The target is nucleoside triphosphate pyrophosphohydrolase from Halolamina pelagica, possibly a single domain of it.

Target sequence: MPQLAFVGSSSTDDELLLVRRASDSGWELPGGRLEPGENPVPGLRREIDEETGLDVAVDEPVHTVAWRNDAGRDRFGVYYCCSTTDREVSLSAEHTTAEWTRPGVARRRLSDPQARGVERVMERSVSTL

Starting minibinder sequence: SEPEIVLEIQDETLAKINEFKKKHKAKHTILVYRENGKPVIKVTIKSDSEKVIKLLEEIASVVKSRFPISDVKISRKGNVYVLIFTLA

Predicted starting complex, target first:
């Protein structure tokens, strides 16, 4: 059960965190798969902490998506808004770079389905309430 | 463009770090963010090898010569070394 998340800083409402995979230099949102029996919110907190060292508040889900990955496996994802006050990042060996960036830049760096998830976050900020 | 410049700096920096890691045990993070509207690139390397300081000086020299950098800082605490670039 794959899960994905956006990470933003409460000090700037319009920035997201991207991470860059060591394996292929691809950009992705922080996040990962749930473990058996694990609930989505605690599981996403765990994945973000493991990957980036951040302690985040997980807010509402903003997008759901299904896709077939490069290995040909069917995947399902739920994208959450997340927030943090600490912007300091310490990456695991799976990633080389982290970048706090604006949603437009993030969308251009990401491939689908993650680029679509960023678009959903951007659409929500147009609605002021 | 600014996003392309930031990406080039990341790639140059990562390439040098990866060469260093072939010979020395190290963990690294490259963190990119904005401060006062300007891109900042923070390179953190944890290693028992003191040769990291020379690596960071080499990275700083190459990046300053090729890109519009307004500030560069190198610091150390224990076995953790930090290089910070600010774009002009």
């Amino acid at each position: 059960m794959p899960q994905l998340a956006f990470v933003g800083s409460s000090s700037t409402d319009d920035e997201l965190l991207l991470v860059r995979r060591a394996s292929d230099s691809g950009w992705e949102l922080p996040g990962g798969r749930l473990e058996p029996g694990e609930n989505p919110v605690p599981g996403l907190r765990r994945e973000i902490d493991e990957e980036t060292g951040l302690d985040v508040a997980v807010d509402e889900p903003v997008h759901t998506v299904a896709w077939r990955n490069d290995a040909g496996r069917d995947r399902f994802g739920v994208y959450y808004c997340c927030s943090t006050t600490d912007r300091e990042v310490s990456l695991s060996a799976e990633h080389t770079t982290a970048e706090w960036t604006r949603p437009g830049v993030a969308r251009r760096r990401l491939s689908d389905p993650q680029a679509r998830g960023v678009e959903r976050v951007m659409e929500r900020s147009v609605s002021t309430l | 463009s600014e996003p392309e410049i930031v990406l080039e700096i990341q790639d140059e920096t990562l390439a040098k770090i990866n060469e260093f890691k072939k010979k020395h045990k190290a963990k690294h993070t490259i963190l990119v963010y904005r401060e006062n509207g300007k891109p900042v690139i923070k390179v953190t390397i944890k290693s028992d090898s003191e040769k990291v300081i020379k690596l960071l000086e080499e990275i700083a020299s190459v990046v300053k010569s090729r890109f519009p950098i307004s500030d560069v800082k190198i610091s150390r605490k224990g076995n953790v070394y930090v290089l910070i670039f600010t774009l002009a």

Every structure and binding outcome here comes from computation, and none has been measured.

## Round 1: K21R and L56F

The template, meaning the best design so far, is initially the starting minibinder. K21R and L56F alter its first and second helices, where neither original residue consistently touches the target.

The pair is predicted to diminish binding sharply. The new side chains also stay off the target. Elsewhere, binder P3 and R34 gain contacts, while binder Q10, L14 and T29 lose theirs with target T97, T96 and L91 respectively. Any effect seems indirect, and the template stays.

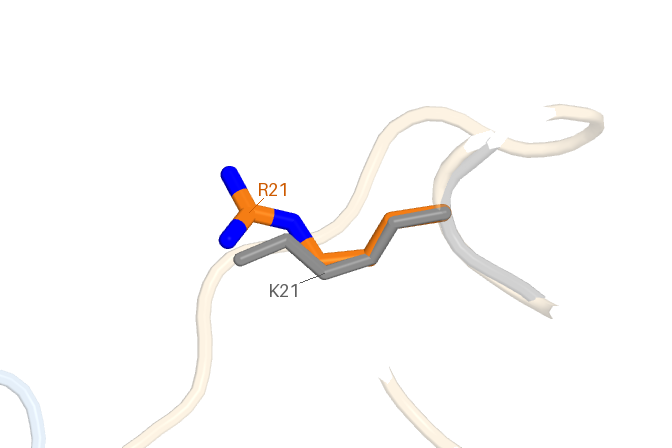
K21R, with the old binder overlaid on the new pose, the old side chain gray and the new orange; target residues, blue in close-ups, are too distant to appear. Here and below, any dashes link polar atoms that lie close in one sampled model; the discussion ignores those that don't recur across predictions.

## Round 2: I30L and Y33I

Both substitutions lie in the binder's first strand. I30 lies against target T97 and forms backbone hydrogen bonds with target T96 and A98, as paired β-strands do. Y33 rests on target W100.

By the score, this variant is far inferior. L30 and I33 keep those contacts, but the binder's first helix loses some of its packing against target W27, T96 and T97. Reshaping the strand's side chains may unsettle the neighboring helix.

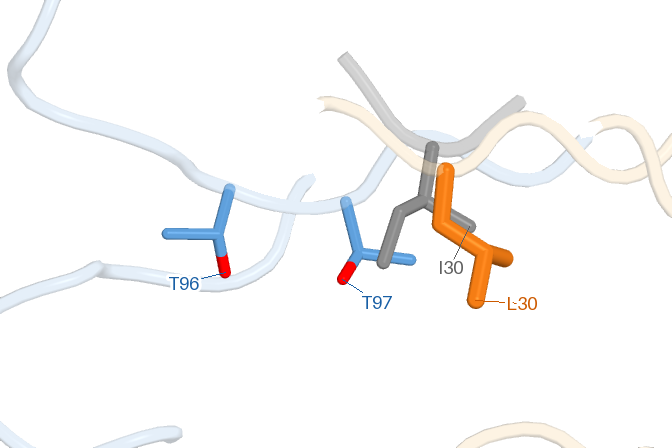
I30L beside target T96 and T97.

## Round 3: T29L, I30S and V32Y

Binder T29 touches target L91 and hydrogen-bonds to its backbone, and I30 pairs with target T96 and A98. V32 continues the pairing with target A98 and W100 while contacting E99.

A large predicted loss follows, and the binder can no longer be placed reliably. Leucine cannot make a side-chain hydrogen bond, serine offers little packing surface, and tyrosine adds bulk. Any of these could disturb the paired strand.

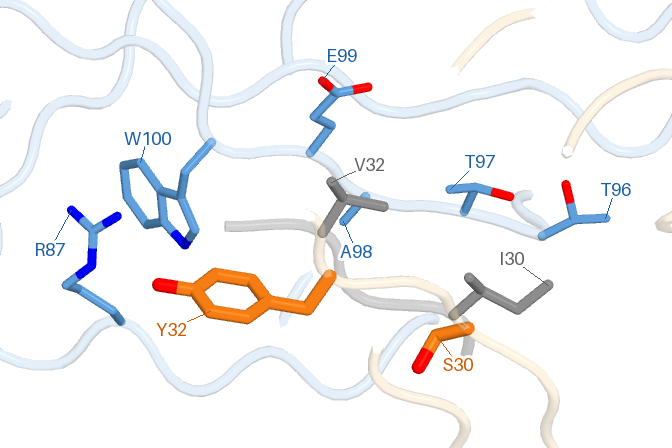
V32Y and I30S, overlaid on the earlier pose, near target T96, T97, A98, E99 and W100.

## Round 4: V32T and Y81F

V32T changes the binder residue that sits against target E99. Y81F removes a hydroxyl in the fourth strand, at a position with no regular target contact.

Together they are predicted to stabilize the complex, and this variant becomes the template. T32 preserves valine's contacts, F81 remains off the interface, and binder P3 now meets target V105. Threonine keeps the β-branched shape that suits strands, and its hydroxyl may be more comfortable beside a glutamate. Neither substitution is isolated, so the credit cannot be assigned.

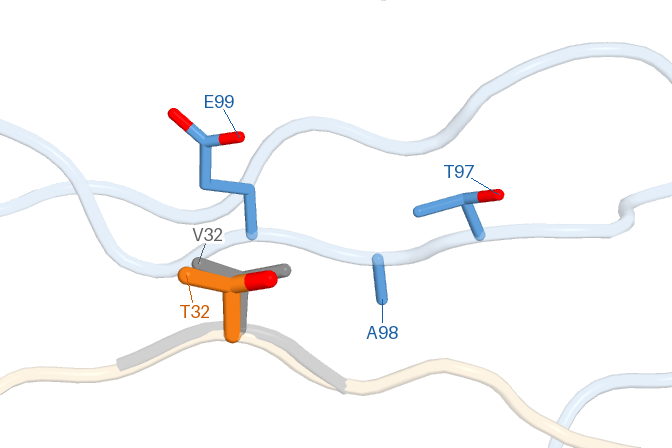
V32T with target T97, A98 and E99.

## Round 5: L7F, I30V and L31R

In the new template, helix residue L7 lies against target W27 and R109. On the binder's strand, I30 touches target T97, and L31 contacts target V89 and A98.

The variant is markedly inferior by the score, and its binding mode is uncertain. One plausible cause is that arginine brings a charge to the nonpolar V89 and A98 patch, although the larger F7 or smaller V30 may contribute.

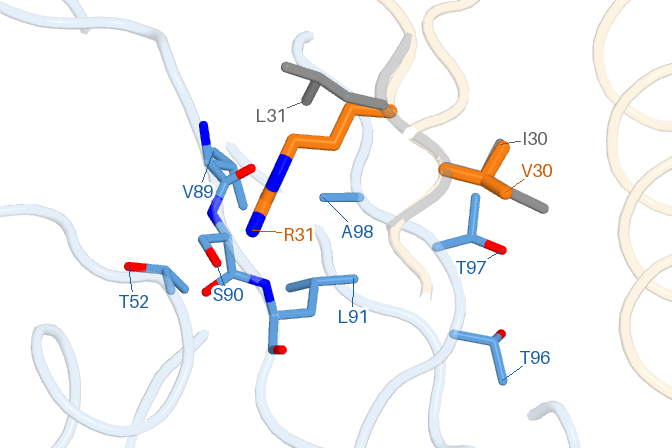
L31R and I30V, overlaid on the earlier pose, near target V89, L91, T97 and A98.

## Round 6: K27S, I30V and R34H

Along the binder's first strand, K27 has no lasting target contact, I30 lies against target T97, and R34 sits near the like-charged target R102.

The result is a predicted loss, so the template is kept. H34 hydrogen-bonds to target E15 and, through backbone, to R87, while V30 retains the strand pairing. However, binder H28 loses its hydrogen bond to the target T96 backbone. Relieving a likely repulsion apparently does not make up for the other changes.

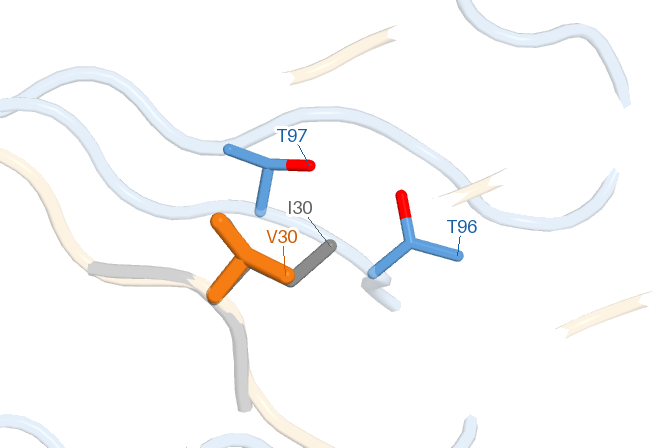
I30V next to target T96 and T97.

## Round 7: H28F and T32K

Binder H28 rests against target T96 and hydrogen-bonds to its backbone. T32 lies in the paired strand beside target E99.

These substitutions are predicted to destabilize the complex greatly, and no dependable pose emerges. Lysine might seem a good partner for E99, but it gives up β-branching and could approach target R109. Phenylalanine, meanwhile, cannot reproduce histidine's side-chain hydrogen bond.

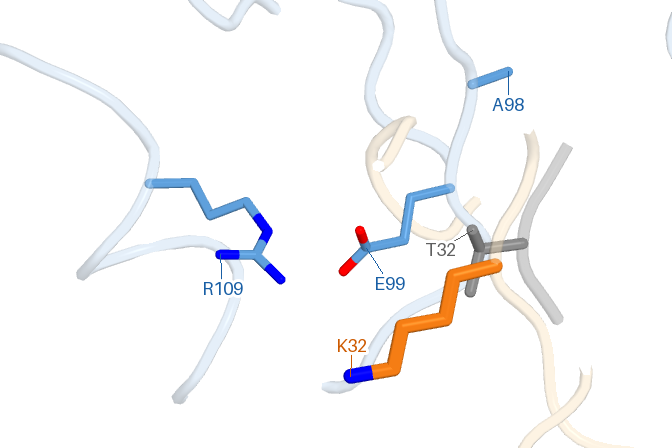
T32K, overlaid on the earlier pose, with target A98, E99 and R109.

## Round 8: I30S and L31V

Both substitutions shorten central residues of the binder's strand: I30, which contacts target T97, and L31, which contacts target V89 and A98.

Predicted binding drops steeply, and the binder's placement becomes doubtful. Adjacent strand residues point in opposite directions, so this pair probably thins the hydrophobic packing on both faces of the strand.

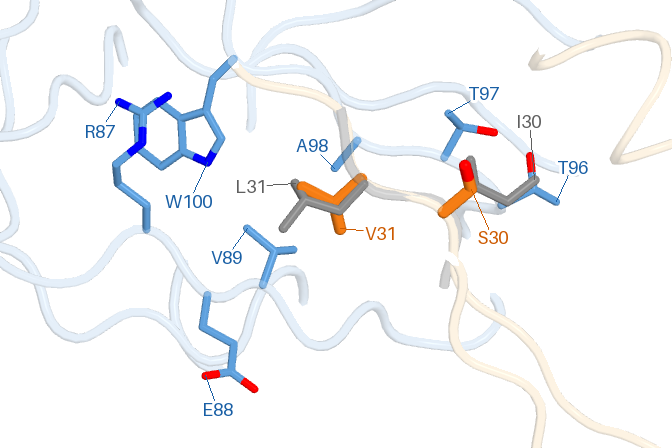
L31V and I30S among target V89, T96, T97 and A98.

## Round 9: H28F and T32V

H28F again replaces the binder histidine that bonds to target T96. T32V restores the original valine beside target E99.

The score ranks the variant far below the template, and the model finds no trustworthy pose. Because the starting design has a defined interface with valine here, suspicion falls mainly on H28F, which also appears in round 7.

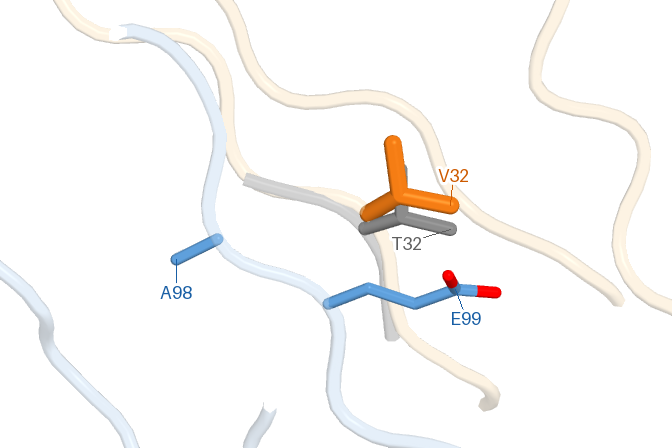
T32V beside target A98 and E99.

## Round 10: L7A and I30Y

Binder L7 reaches from the helix to target W27 and R109, while I30 lies against target T97.

The pair brings a large predicted loss and leaves the docking unresolved. Alanine is probably too short to cover the tryptophan, and tyrosine may crowd the space around T97. Their effects cannot be separated.

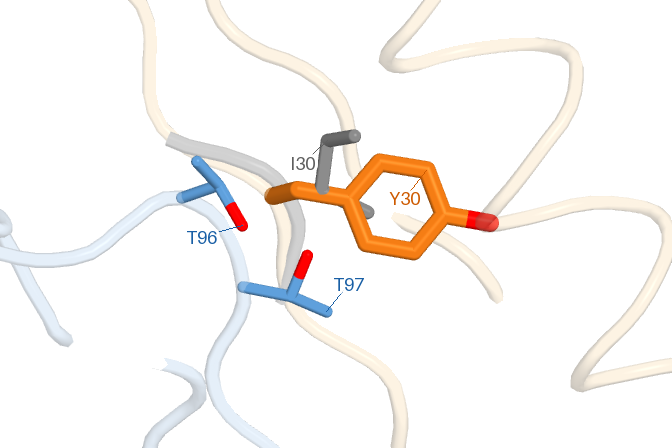
I30Y, overlaid on the earlier pose, near target T96 and T97.

## Round 11: T29H and I30V

Binder T29 hydrogen-bonds to the backbone of target L91, in a loop. Its neighbor I30 pairs with the target's strand.

This combination is predicted to diminish binding substantially. V30 keeps the pairing, but H29 only grazes target V89, L91 and T96, without the hydrogen bond. Binder Q10, L14 and H28 also lose contacts around target T96 and T97. The imidazole ring may fit poorly where a small hydroxyl reached the loop.

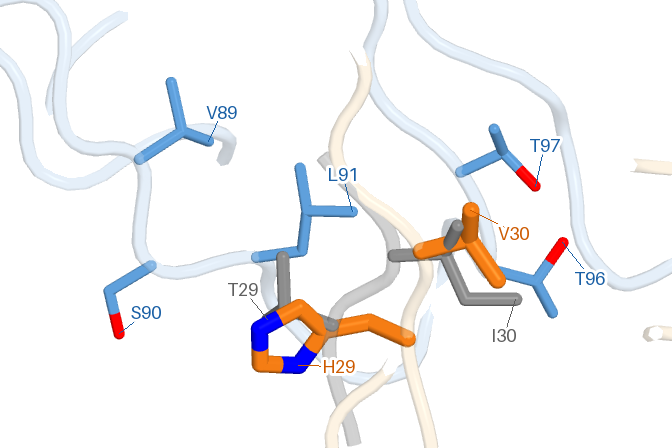
I30V and T29H with target V89, L91, T96 and T97.

## Round 12: Q10N, T29E and L31Q

On the binder's helix, Q10 touches target W27 and T97 and hydrogen-bonds to E99. On its strand, T29 engages target L91, and L31 covers target V89 and A98.

The variant proves far inferior by the score, with no credible placement. Asparagine may fall short of E99, glutamate cannot normally donate a hydrogen bond, and glutamine puts a polar group on a nonpolar patch.

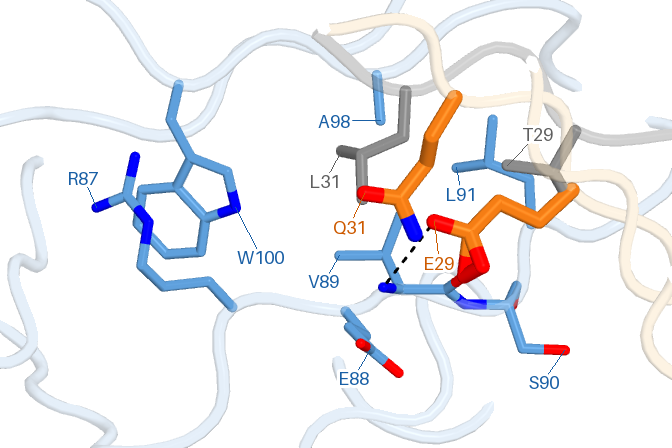
T29E and L31Q near target V89, S90, L91 and A98.

## Round 13: I30N, L31V and K42F

Binder I30 and L31 supply hydrophobic contacts to target T97, V89 and A98. K42, on the second strand, forms a salt bridge with target E88.

A severe destabilization of the complex is predicted, and the pose is unreliable. As in round 8, both central side chains offer less nonpolar surface. Phenylalanine also removes the charge that complemented E88, though the cost of that alone is unknown.

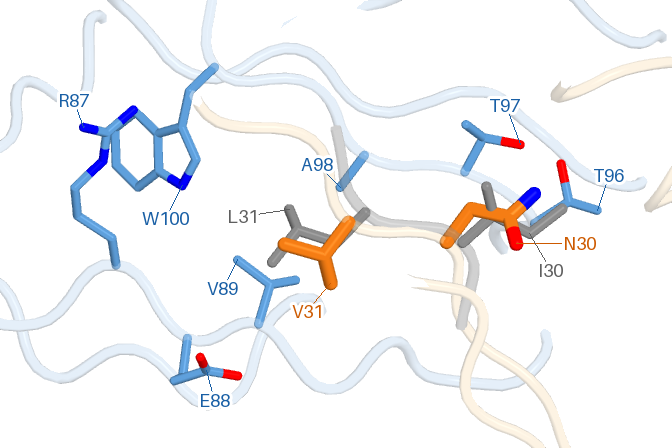
L31V and I30N, overlaid on the earlier pose, near target E88, V89, T97 and A98.

## Round 14: Q10I, L14K and L31D

Binder Q10 hydrogen-bonds to target E99, L14 lies against target T96 one helical turn later, and L31 contacts target V89 and A98.

The predicted loss is large, and the binder has no convincing position. The substitutions make a polar contact residue hydrophobic and two hydrophobic ones charged. Aspartate may be especially costly, since it favors neither strands nor burial.

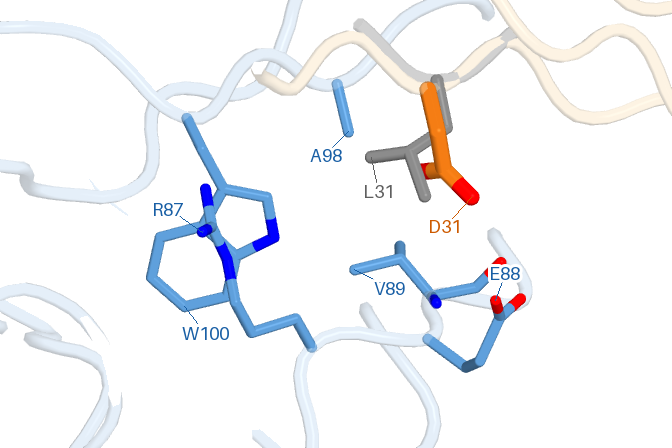
L31D, overlaid on the earlier pose, near target E88, V89, A98 and W100.

## Round 15: L7Y, T29I and L31E

Binder L7 contacts target W27 and R109, T29 bonds to the target L91 backbone, and L31 sits on target V89 and A98.

The trio is predicted to weaken binding greatly, and its docking remains uncertain. Isoleucine keeps threonine's branching but lacks its hydroxyl, and tyrosine adds bulk. Glutamate joins arginine, valine, glutamine and aspartate as L31 replacements seen only in losing variants, suggesting a need for both length and nonpolar character.

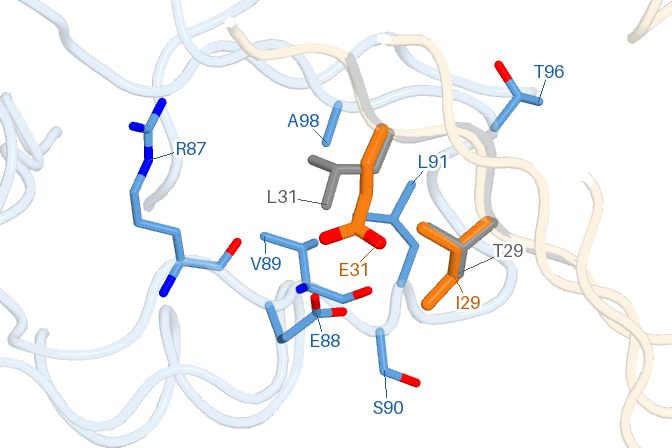
L31E and T29I, overlaid on the earlier pose, near target V89, L91, T96 and A98.

## Round 16: P3E, K27S and I30V

Binder P3, at the start of the first helix, touches target V105. K27 has no regular partner, and I30 pairs with target T96 and A98.

By the score, the variant is much inferior. E3 keeps the V105 contact and adds salt bridges to target R108 and R109, while S27 stays off the target. But V30 loses its backbone bond to target T96, and binder H28 lets go of that residue too. New peripheral charge pairs seem unable to offset a fraying strand.

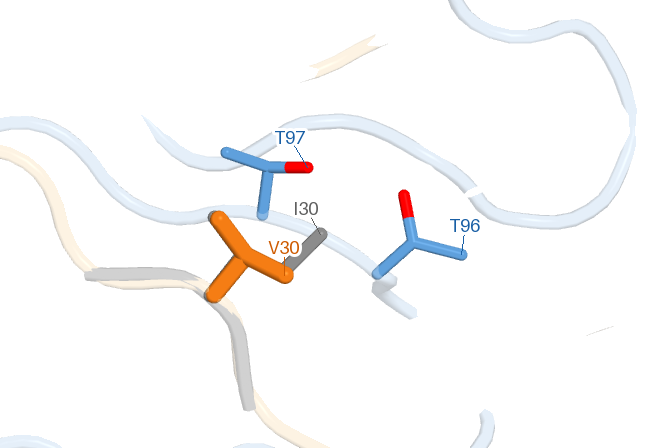
I30V alongside target T96 and T97.

## Round 17: P3A and T32V

P3A replaces the binder proline touching target V105, and T32V removes the hydroxyl beside target E99.

The outcome is a large predicted loss. A3 merely brushes target R109, and although V32 keeps its contacts, binder H28 and T29 lose their hydrogen bonds to target T96 and L91. Proline may help position the helix, but the local contacts do not explain these distant losses.

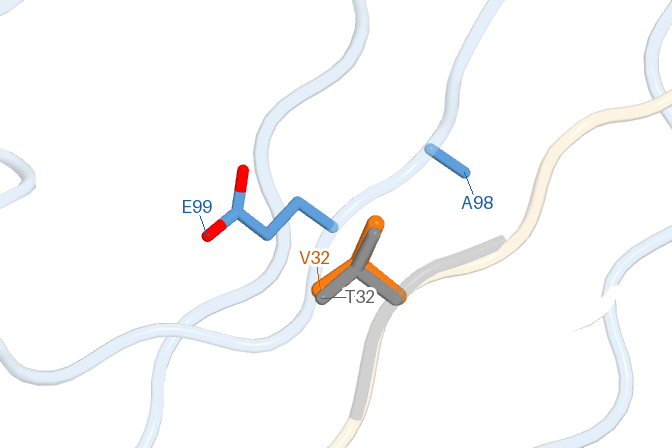
T32V near target A98 and E99.

## Round 18: S1D, L7M and L56F

Binder S1, at the N-terminus, and L56, in the second helix, have no consistent target contacts. L7 lies against target W27 and R109.

These substitutions are predicted to boost binding, and the variant becomes the template. D1 forms a salt bridge with target R108, M7 keeps both of leucine's partners, and F56 stays off the interface. The added charge pair and methionine's flexibility are plausible contributors, though neither is isolated. L56F also appears in round 1, so its own effect remains unclear.

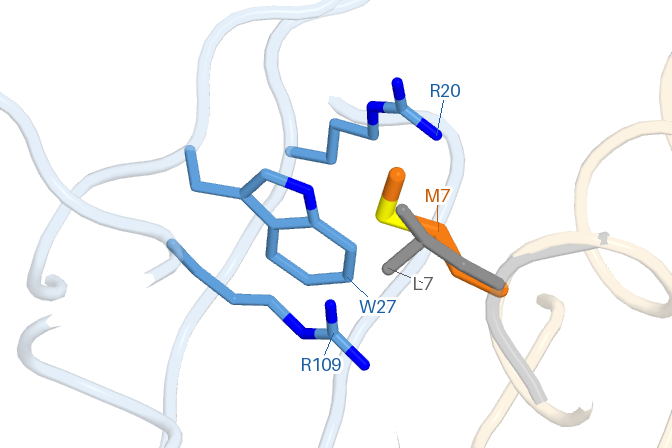
L7M with target R20, W27 and R109.

## What the target wants

The best design overall comes from round 18 and carries S1D, L7M, V32T, L56F and Y81F. It is far superior to the start by the score, and its interface is predicted with confidence.

Final minibinder sequence: DEPEIVMEIQDETLAKINEFKKKHKAKHTILTYRENGKPVIKVTIKSDSEKVIKLFEEIASVVKSRFPISDVKISRKGNVFVLIFTLA

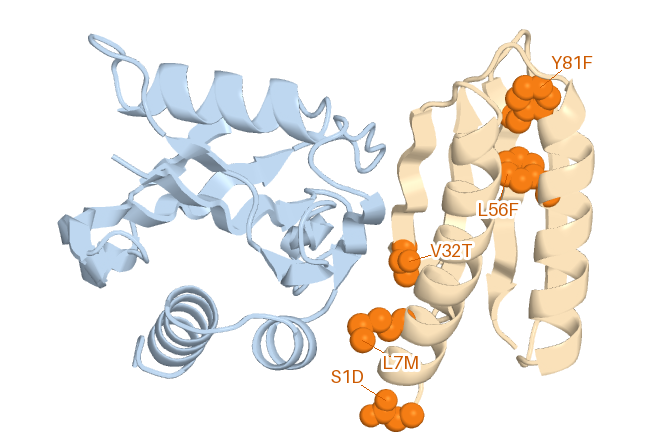
The final complex, with the target pale blue, the binder pale orange and side chains that differ from the start as orange spheres.

The predictions favor a binder strand whose positions 30 and 32 pair through the backbone with target T96, A98 and W100. They favor isoleucine at 30 against target T97, leucine at 31 over target V89 and A98, and compact threonine at 32 beside target E99. Binder H28 and T29 supply hydrogen bonds to the backbone of target T96 and L91, and aromatic Y33 meets target W100.

On the binder's helix, the favored arrangement has P3 against target V105, a flexible nonpolar residue at 7 against target W27, Q10 bonding to target E99, and L14 against target T96. Salt bridges join binder D1, D11 and K42 to target R108, R20 and E88, respectively.

Most of these preferences are inferred from combined substitutions. With that caution, the predictions argue against resizing position 30, putting short, polar or charged residues at 31, removing the hydrogen-bonding groups at 28 and 29, or gaining peripheral contacts at the expense of the strand pairing.